# Design review of a minibinder against a SiaC family protein

The target was a SiaC family regulatory phosphoprotein domain-containing protein from Bacteroidota.

Target sequence: MKHINIAATEKSPRVTFDPKKYLFEMEGNSRPENVRDFFYPLIDNLKEYFDSIIYKANHKEDESIFNFNFKLEYFNSASAKFISDILVIVKNCHDNGIKIKINWYFEDGDEDMKEVGEDFSEMIAFPFNFIMVKR

Starting binder sequence: MSPEERAERARRQILINIMDVLDVISERFDAALEAAGGGDDSDETREAVEKYGFLFDRFFKLPRDARFRALLARDDLTAEDLIAEIAR

Modelled complex:
């Protein structure tokens, strides 16, 4: 069982990882006081889970799409680095036959956040689904 | 070689170089954070975030920079060579 539930704080996002529901979700603001303590356990758990799935070689029979939802209002440079690490994990899943979708949310009028998503999409050479959220 | 084949080769090389550079910057960022040992409020942690965050921010925008995109299309540069260009 690799289920993750991290509650949001003023400086760190809510994170949900529920592989039984094919869901990863990160929501809110990311400027954690200790980026290492926040991100390393998260990334290690994601790597461990998806590596185990890829190793078993039977994941290709699973028709379910794993959704990665990024609902970020703000993130600093350190968080951006760790978000890129997560996105590399997701791209590796795709390259190994896991069906995935990356859903990048941005508020109406927040063209900077949409542009950041476009930059990440180009960096990993994988198309994102861009979803506008009204406020 | 057709123009389409030349363009596809360049795109593949750009992706290879982008991923190689990202791996190196990310490993250096991780190593610097581990060497600092403390939480985010230590001087060493702030220095690491400032230095490698700067490199990452510049690298993050590279696919749209025409000058650097030409460097990324080369197959004779190492990740270290490319990082030196990012750092100026």
């Amino acid at each position: 069982m690799k289920h993750i539930n991290i509650a949001a704080t003023e400086k760190s996002p809510r994170v949900t990882f529920d592989p039984k529901k094919y869901l990863f979700e990160m929501e809110g603001n990311s400027r954690p006081e200790n980026v290492r303590d926040f991100f390393y356990p998260l990334i290690d758990n994601l790597k461990e889970y998806f590596d185990s799935i890829i190793y078993k070689a039977n994941h290709k029979e699973d028709e379910s799409i794993f959704n990665f939802n990024f609902k970020l209002e703000y993130f600093n440079s350190a968080s951006a680095k760790f978000i890129s690490d997560i996105l590399v994990i997701v791209k590796n899943c795709h390259d190994n036959g896991i069906k995935i979708k990356i859903n990048w949310y941005f508020e109406d009028g927040d063209e900077d956040m949409k542009e950041v998503g476009e930059d990440f999409s180009e960096m990993i050479a994988f198309p994102f689904n861009f979803i506008m959220v009204k406020r | 070689m057709s123009p389409e084949e030349r363009a596809e080769r360049a795109r593949r090389q750009i992706l290879i170089n982008i991923m190689d550079v990202l791996d190196v910057i990310s490993e250096r960022f991780d190593a610097a954070l581990e060497a600092a040992g403390g939480g985010d409020d230590s001087d060493e942690t702030r220095e690491a975030v400032e230095k490698y965050g700067f490199l990452f921010d510049r690298f993050f925008k590279l696919p749209r920079d025409a000058r650097f995109r030409a460097l990324l299309a080369r197959d004779d540069l190492t990740a270290e060579d490319l990082i030196a260009e990012i750092a100026r």

Every structure and outcome described here was computed, and none was measured.

## The end of helix 1

In the first step, the G37E variant's predicted binding far outperformed that of the starting design. The binder's glycine had made a backbone hydrogen bond to target R36. Glutamate lay against target N34 and R36 and hydrogen-bonded to the backbone of V35 and R36. Nearby, binder D30 gained a salt bridge to target R36 and binder F29 reached target S77, although binder L33 lost its backbone bond to R36. A side chain here probably anchored the helix end better, and glutamate also suits a helix better than glycine does. This variant became the parent.

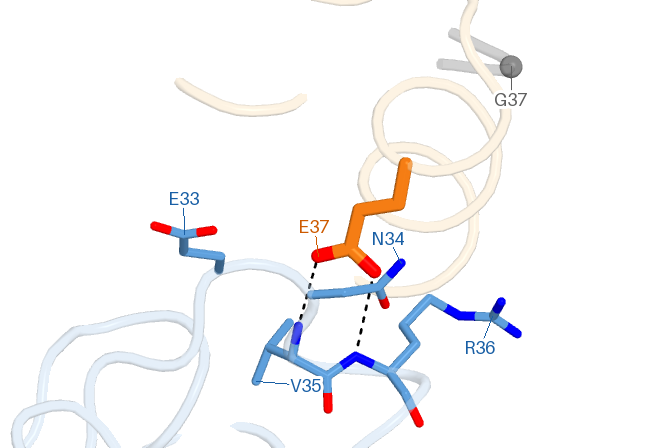
G37E beside target N34, V35 and R36, with the old binder laid onto the new pose, the old side chain in gray, the new one in orange and target residues in blue. In every panel, a dashed line is a polar contact in that particular model; the text goes by what most predictions agree on, which may be fewer bonds.

## The patch around target M123

The F60Y variant, altered in helix 2, brought no predicted gain and no loss. Tyrosine kept the phenylalanine's contacts with target V116, D119 and F120, but not with M123. Binder K61 and P63 picked up target D119 and E122, respectively, while other contacts lapsed, including the hydrogen bond from binder S26 to target D85. These changes may have offset each other, and the parent was kept.

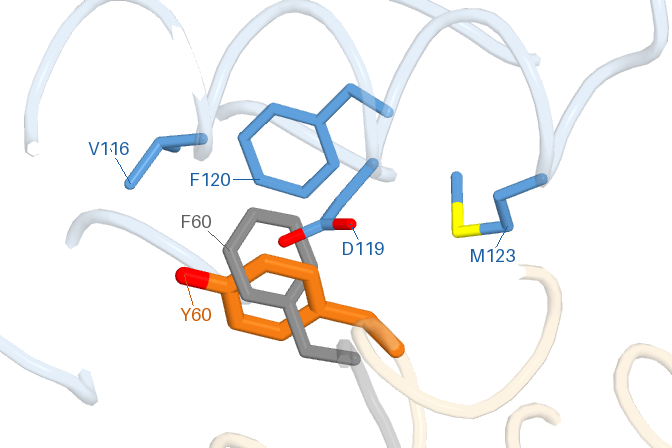
F60Y with target V116, D119, F120 and M123.

L22A, in helix 1, was computed against the parent, and the outcome was negative for binding. Leucine had rested on target M123, whereas alanine made no lasting contact, and binder F60 also lost touch with that methionine. The methyl group was probably too short to fill this hydrophobic patch, so L22 stayed.

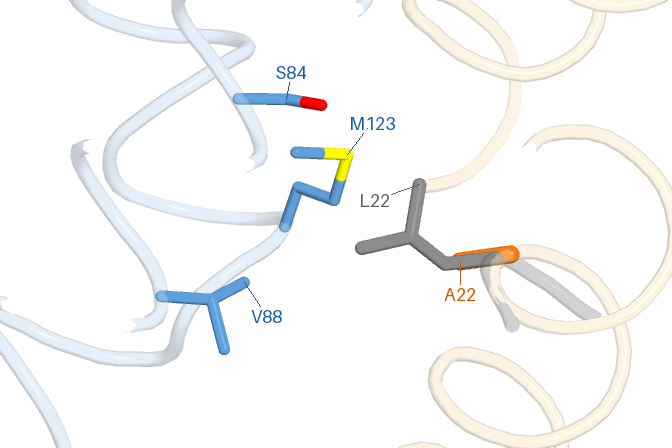
L22A with target S84, V88 and M123.

For the P63V variant, predicted affinity rose relative to the parent. At the end of binder helix 2, proline had only grazed target E122, while valine settled against both D119 and E122. A compact branched side chain can cover the carbon portions of these acidic residues, which may explain the gain, as may relief from proline's backbone constraints. The parent now carried G37E/P63V.

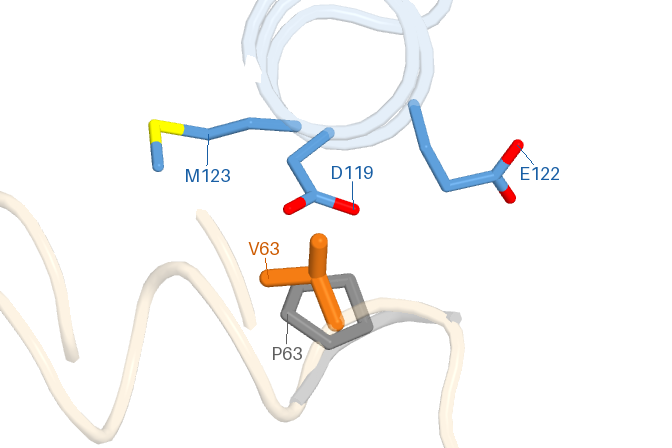
P63V with target D119, E122 and M123.

## Helix 1 opposite target R36 and Y40

D30E, within the binding region of helix 1, was predicted to disfavor binding. Aspartate had formed a salt bridge with target R36, hydrogen-bonded to Y40 and leaned on Y40 and K81. Glutamate kept the Y40 bond but paired with K81 instead, bringing its charge close to target D85. Binder E37 took up a salt bridge with R36, while binder S26 lost its bond to D85 and binder L33 its contact with R36. The extra methylene seems to have carried the acid into a less favorable setting, and the substitution was dropped.

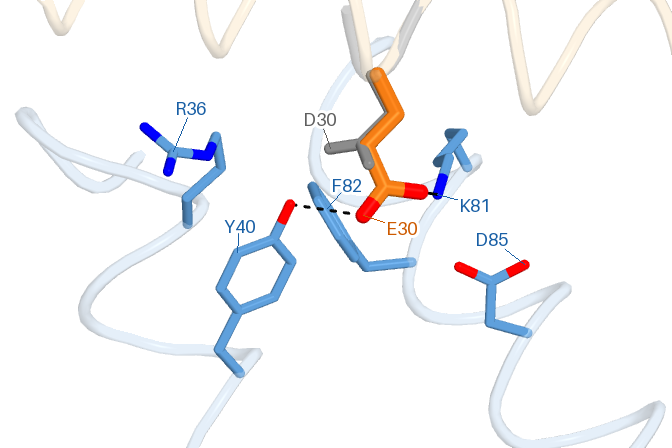
D30E with target R36, Y40, K81 and D85.

The D30F variant's modelled binding fell far short of the parent's. The binder could not be placed reliably on the target, so there were no new contacts to interpret. Phenylalanine cannot reproduce the aspartate's salt bridge to target R36 or its hydrogen bond to Y40, and the ring may also have crowded this polar site. D30 was retained.

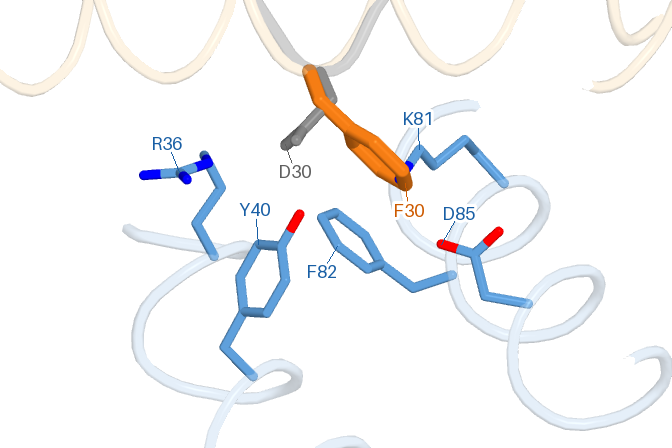
D30F laid onto the parent's pose, with target R36, Y40, K81 and F82.

## The loop after helix 2

The R64H variant was dropped, as it was predicted to bind worse. From the binder loop, arginine had made salt bridges to target E115, E118 and D119 and lain against E118 and E122. Histidine hydrogen-bonded to D119 and touched D119 and E122, but formed no salt bridge. Being shorter and mostly uncharged, it was probably a poorer partner for this acidic stretch of target helix.

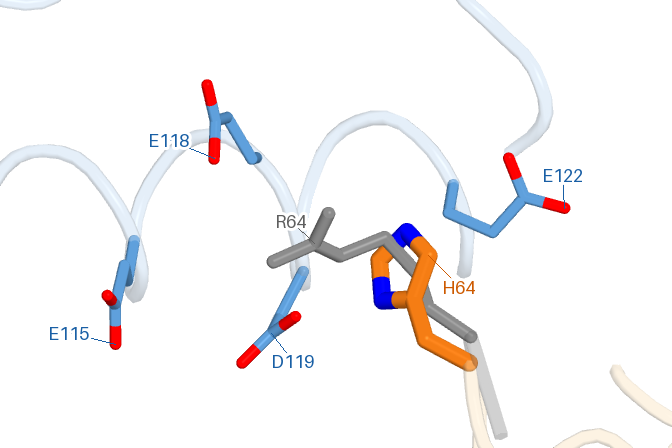
R64H with target E115, E118, D119 and E122.

Computed against the parent, R64Y came out strongly negative for binding. Tyrosine lay on target D119, E122 and M123 without replacing the arginine's salt bridges. Helix 1 suffered too, with binder I18 and L22 leaving target M123 and binder S26 losing its packing on target K81. Loss of positive charge plausibly hurt both substitutions at position 64, and the disturbance of helix 1 may explain why tyrosine cost more. R64 stayed.

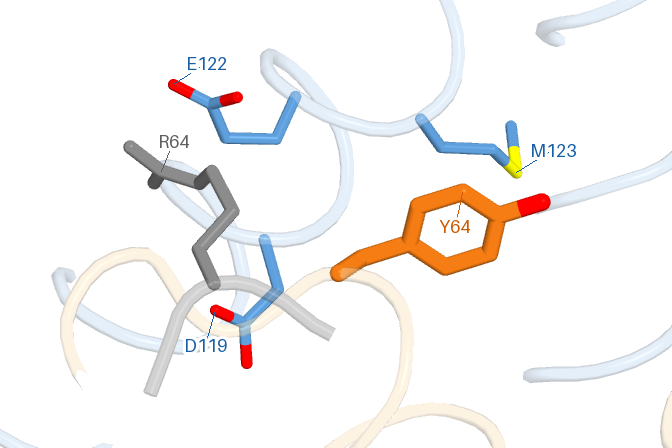
R64Y with target D119, E122 and M123, the old binder laid onto the new pose.

## The middle of helix 1

For the N17S variant, expected affinity stayed level with the parent's. Neither asparagine nor serine held a steady contact with the target, so exchanging these polar side chains apparently mattered little to the interface. The substitution was not carried forward.

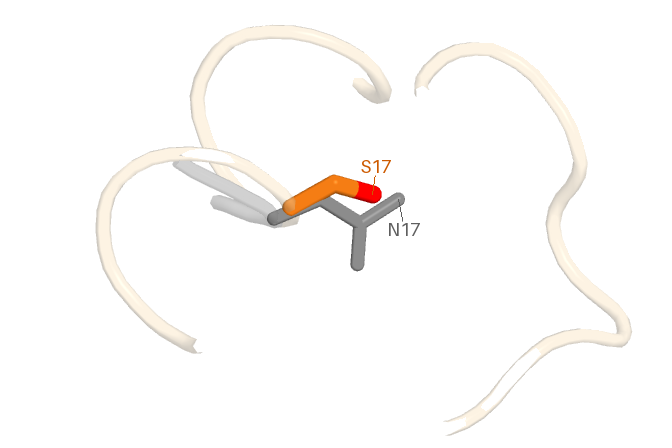
N17S, with no target residue close enough to be drawn.

S26D, on the binding face of the same helix, strongly disfavored binding in the prediction. Serine had sat against target K81 and hydrogen-bonded to D85. Aspartate gained a salt bridge to K81 but put a negative charge beside D85, and the binder shifted its pose. Binder L22 moved from target M123 to K81, and binder F29 lost target S77 and K81. Repulsion from D85 probably drove a rearrangement that new contacts, such as binder L15 with target K91, could not repay. The parent kept S26.

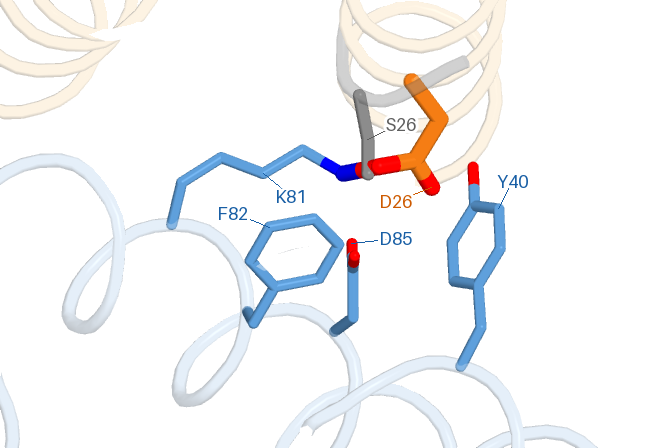
S26D with target Y40, K81, F82 and D85, the old binder laid onto the new pose.

## The end of helix 2

The V63R variant underperformed the parent in predicted binding. Where valine had packed against target D119 and E122, arginine formed salt bridges with both and hydrogen-bonded to the D119 backbone. However, binder F56 lost target S84, binder F60 lost target V116, and binder R64 no longer packed against target E118. Accommodating a long side chain beside R64 may have cost more in packing than the charge pairing returned. V63 remained.

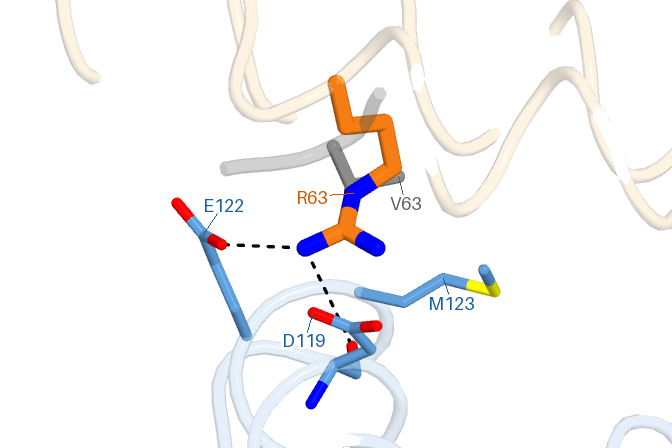
V63R with target D119, E122 and M123.

## Along helix 1

The A7R variant showed neither gain nor loss in computed binding. This position lay near the binder's N terminus, and neither alanine nor arginine engaged the target in a sustained way. The added charge seemingly had no partner there, and the parent was unchanged.

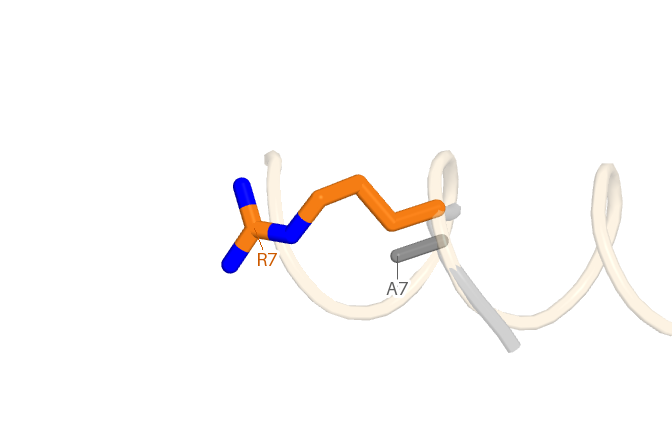
A7R, with no target residue near enough to appear.

D30W was computed against the parent, with a strongly negative outcome for binding. As with phenylalanine, no dependable pose emerged, so the cause could only be inferred. The aspartate had linked target R36 and Y40 while fitting against K81. Taken together, the substitutions here suggested a need for a short acid, since a longer acid did worse and uncharged aromatic rings did far worse. D30 again stayed.

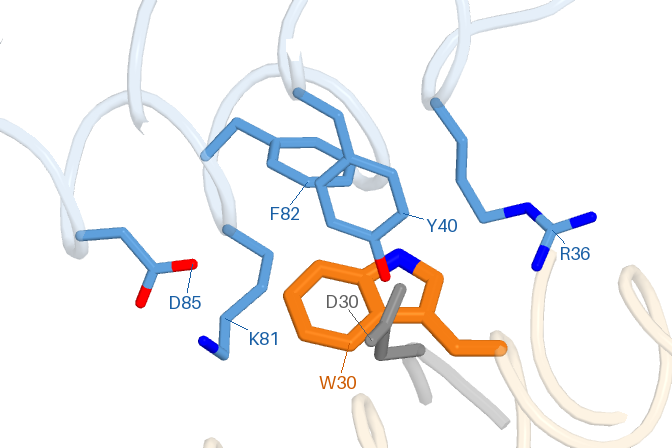
D30W laid onto the parent's pose, with target R36, Y40, K81 and F82.

## The binding face of helix 2

For the G53N variant, predicted affinity fell far below the parent's. The binder's glycine had just brushed target S77. Asparagine hydrogen-bonded to that serine, but packing on helix 1 gave way, with binder F29, D30 and L33 losing target S77, K81 and V35, respectively. Glycine probably left room for a close approach that the new side chain obstructed. The substitution was discarded.

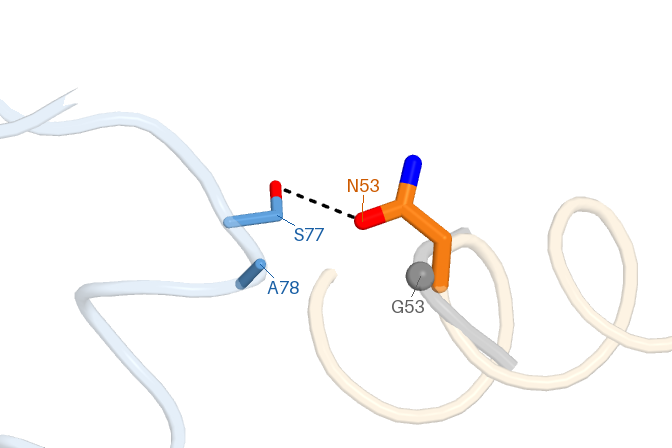
G53N with target S77 and A78.

F60L, farther along helix 2, was predicted to favor binding. Leucine kept the phenylalanine's contacts with target D119, F120 and M123 and gave up V116. Binder D57 gained packing against target S77, while binder R64 lost its salt bridge to target E115. The contacts alone did not clearly explain the improvement, though the smaller side chain may have let the helix seat more comfortably. F60L joined the parent.

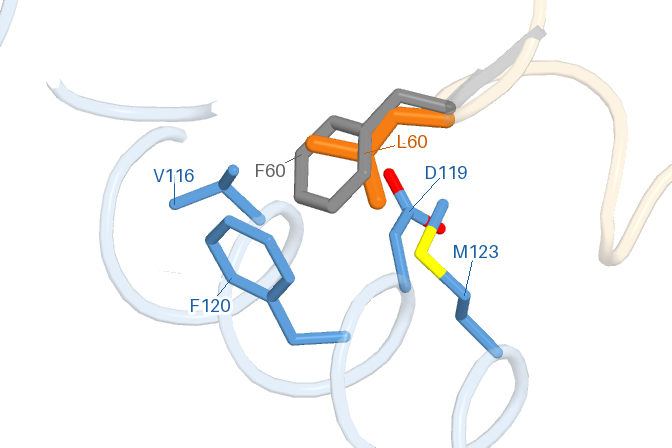
F60L with target V116, D119, F120 and M123.

## Helix 1 beside target E122

The I18K variant's predicted binding paralleled the parent's. Lysine preserved the isoleucine's contact with target M123 and added a salt bridge to E122 and a hydrogen bond to its backbone, while binder L15 lost target A125. That loss, along with the cost of drawing a flexible charged group out of water, may have cancelled the benefit. The parent kept I18.

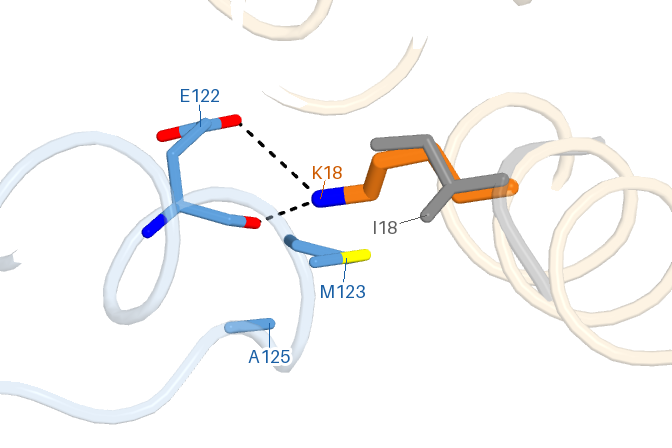
I18K with target E122, M123 and A125.

## The whole interface

The highest-ranked design of the series was G37E/F60L/P63V. It was predicted to bind far better than the starting design, and its interface was modelled with confidence.

Final binder sequence: MSPEERAERARRQILINIMDVLDVISERFDAALEAAEGGDDSDETREAVEKYGFLFDRFLKLVRDARFRALLARDDLTAEDLIAEIAR

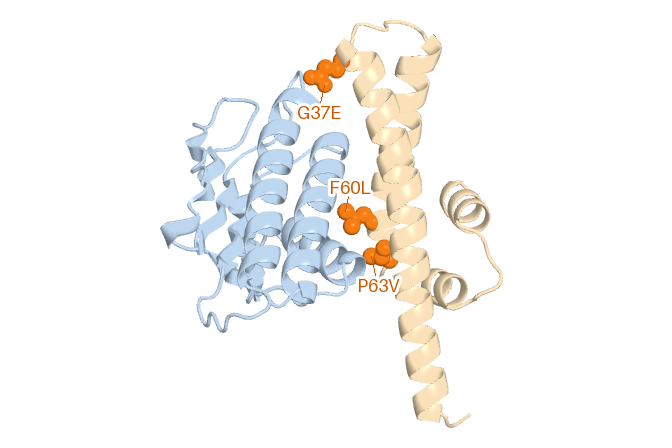
The whole final complex, with the target in pale blue, the binder in pale orange and the G37E/F60L/P63V side chains as orange spheres.

Around target M123, the predictions favored medium-sized aliphatic side chains. Binder I18, L22, L60 and V63 all met this methionine in the final model. Leucine did better than alanine at position 22 and better than phenylalanine at 60, where tyrosine made no difference. Valine at 63 outranked both proline and arginine, while position 18 tolerated lysine. Alongside this patch, the acidic target residues E118 and D119 were best served by arginine at binder position 64, and binder R69 paired with target E122.

Toward target N34, R36 and Y40, the predictions favored glutamate over glycine at binder position 37, even with target D37 nearby in the final model, and a short aspartate at 30. Small residues were preferred along the target helix running from S77 to D85, with serine at binder position 26 and glycine at 53. Binder F29, L33, F56 and D57 also contacted that helix, but were never varied.

The predictions argued against an acid near target D85, an aromatic ring at binder position 30, added bulk at 53 and loss of the positive charge at 64. Substitutions away from the interface, at binder positions 7 and 17, offered nothing. A new salt bridge or hydrogen bond was not enough by itself: S26D, V63R and G53N each added polar contacts, lost packing elsewhere and were predicted to bind less well.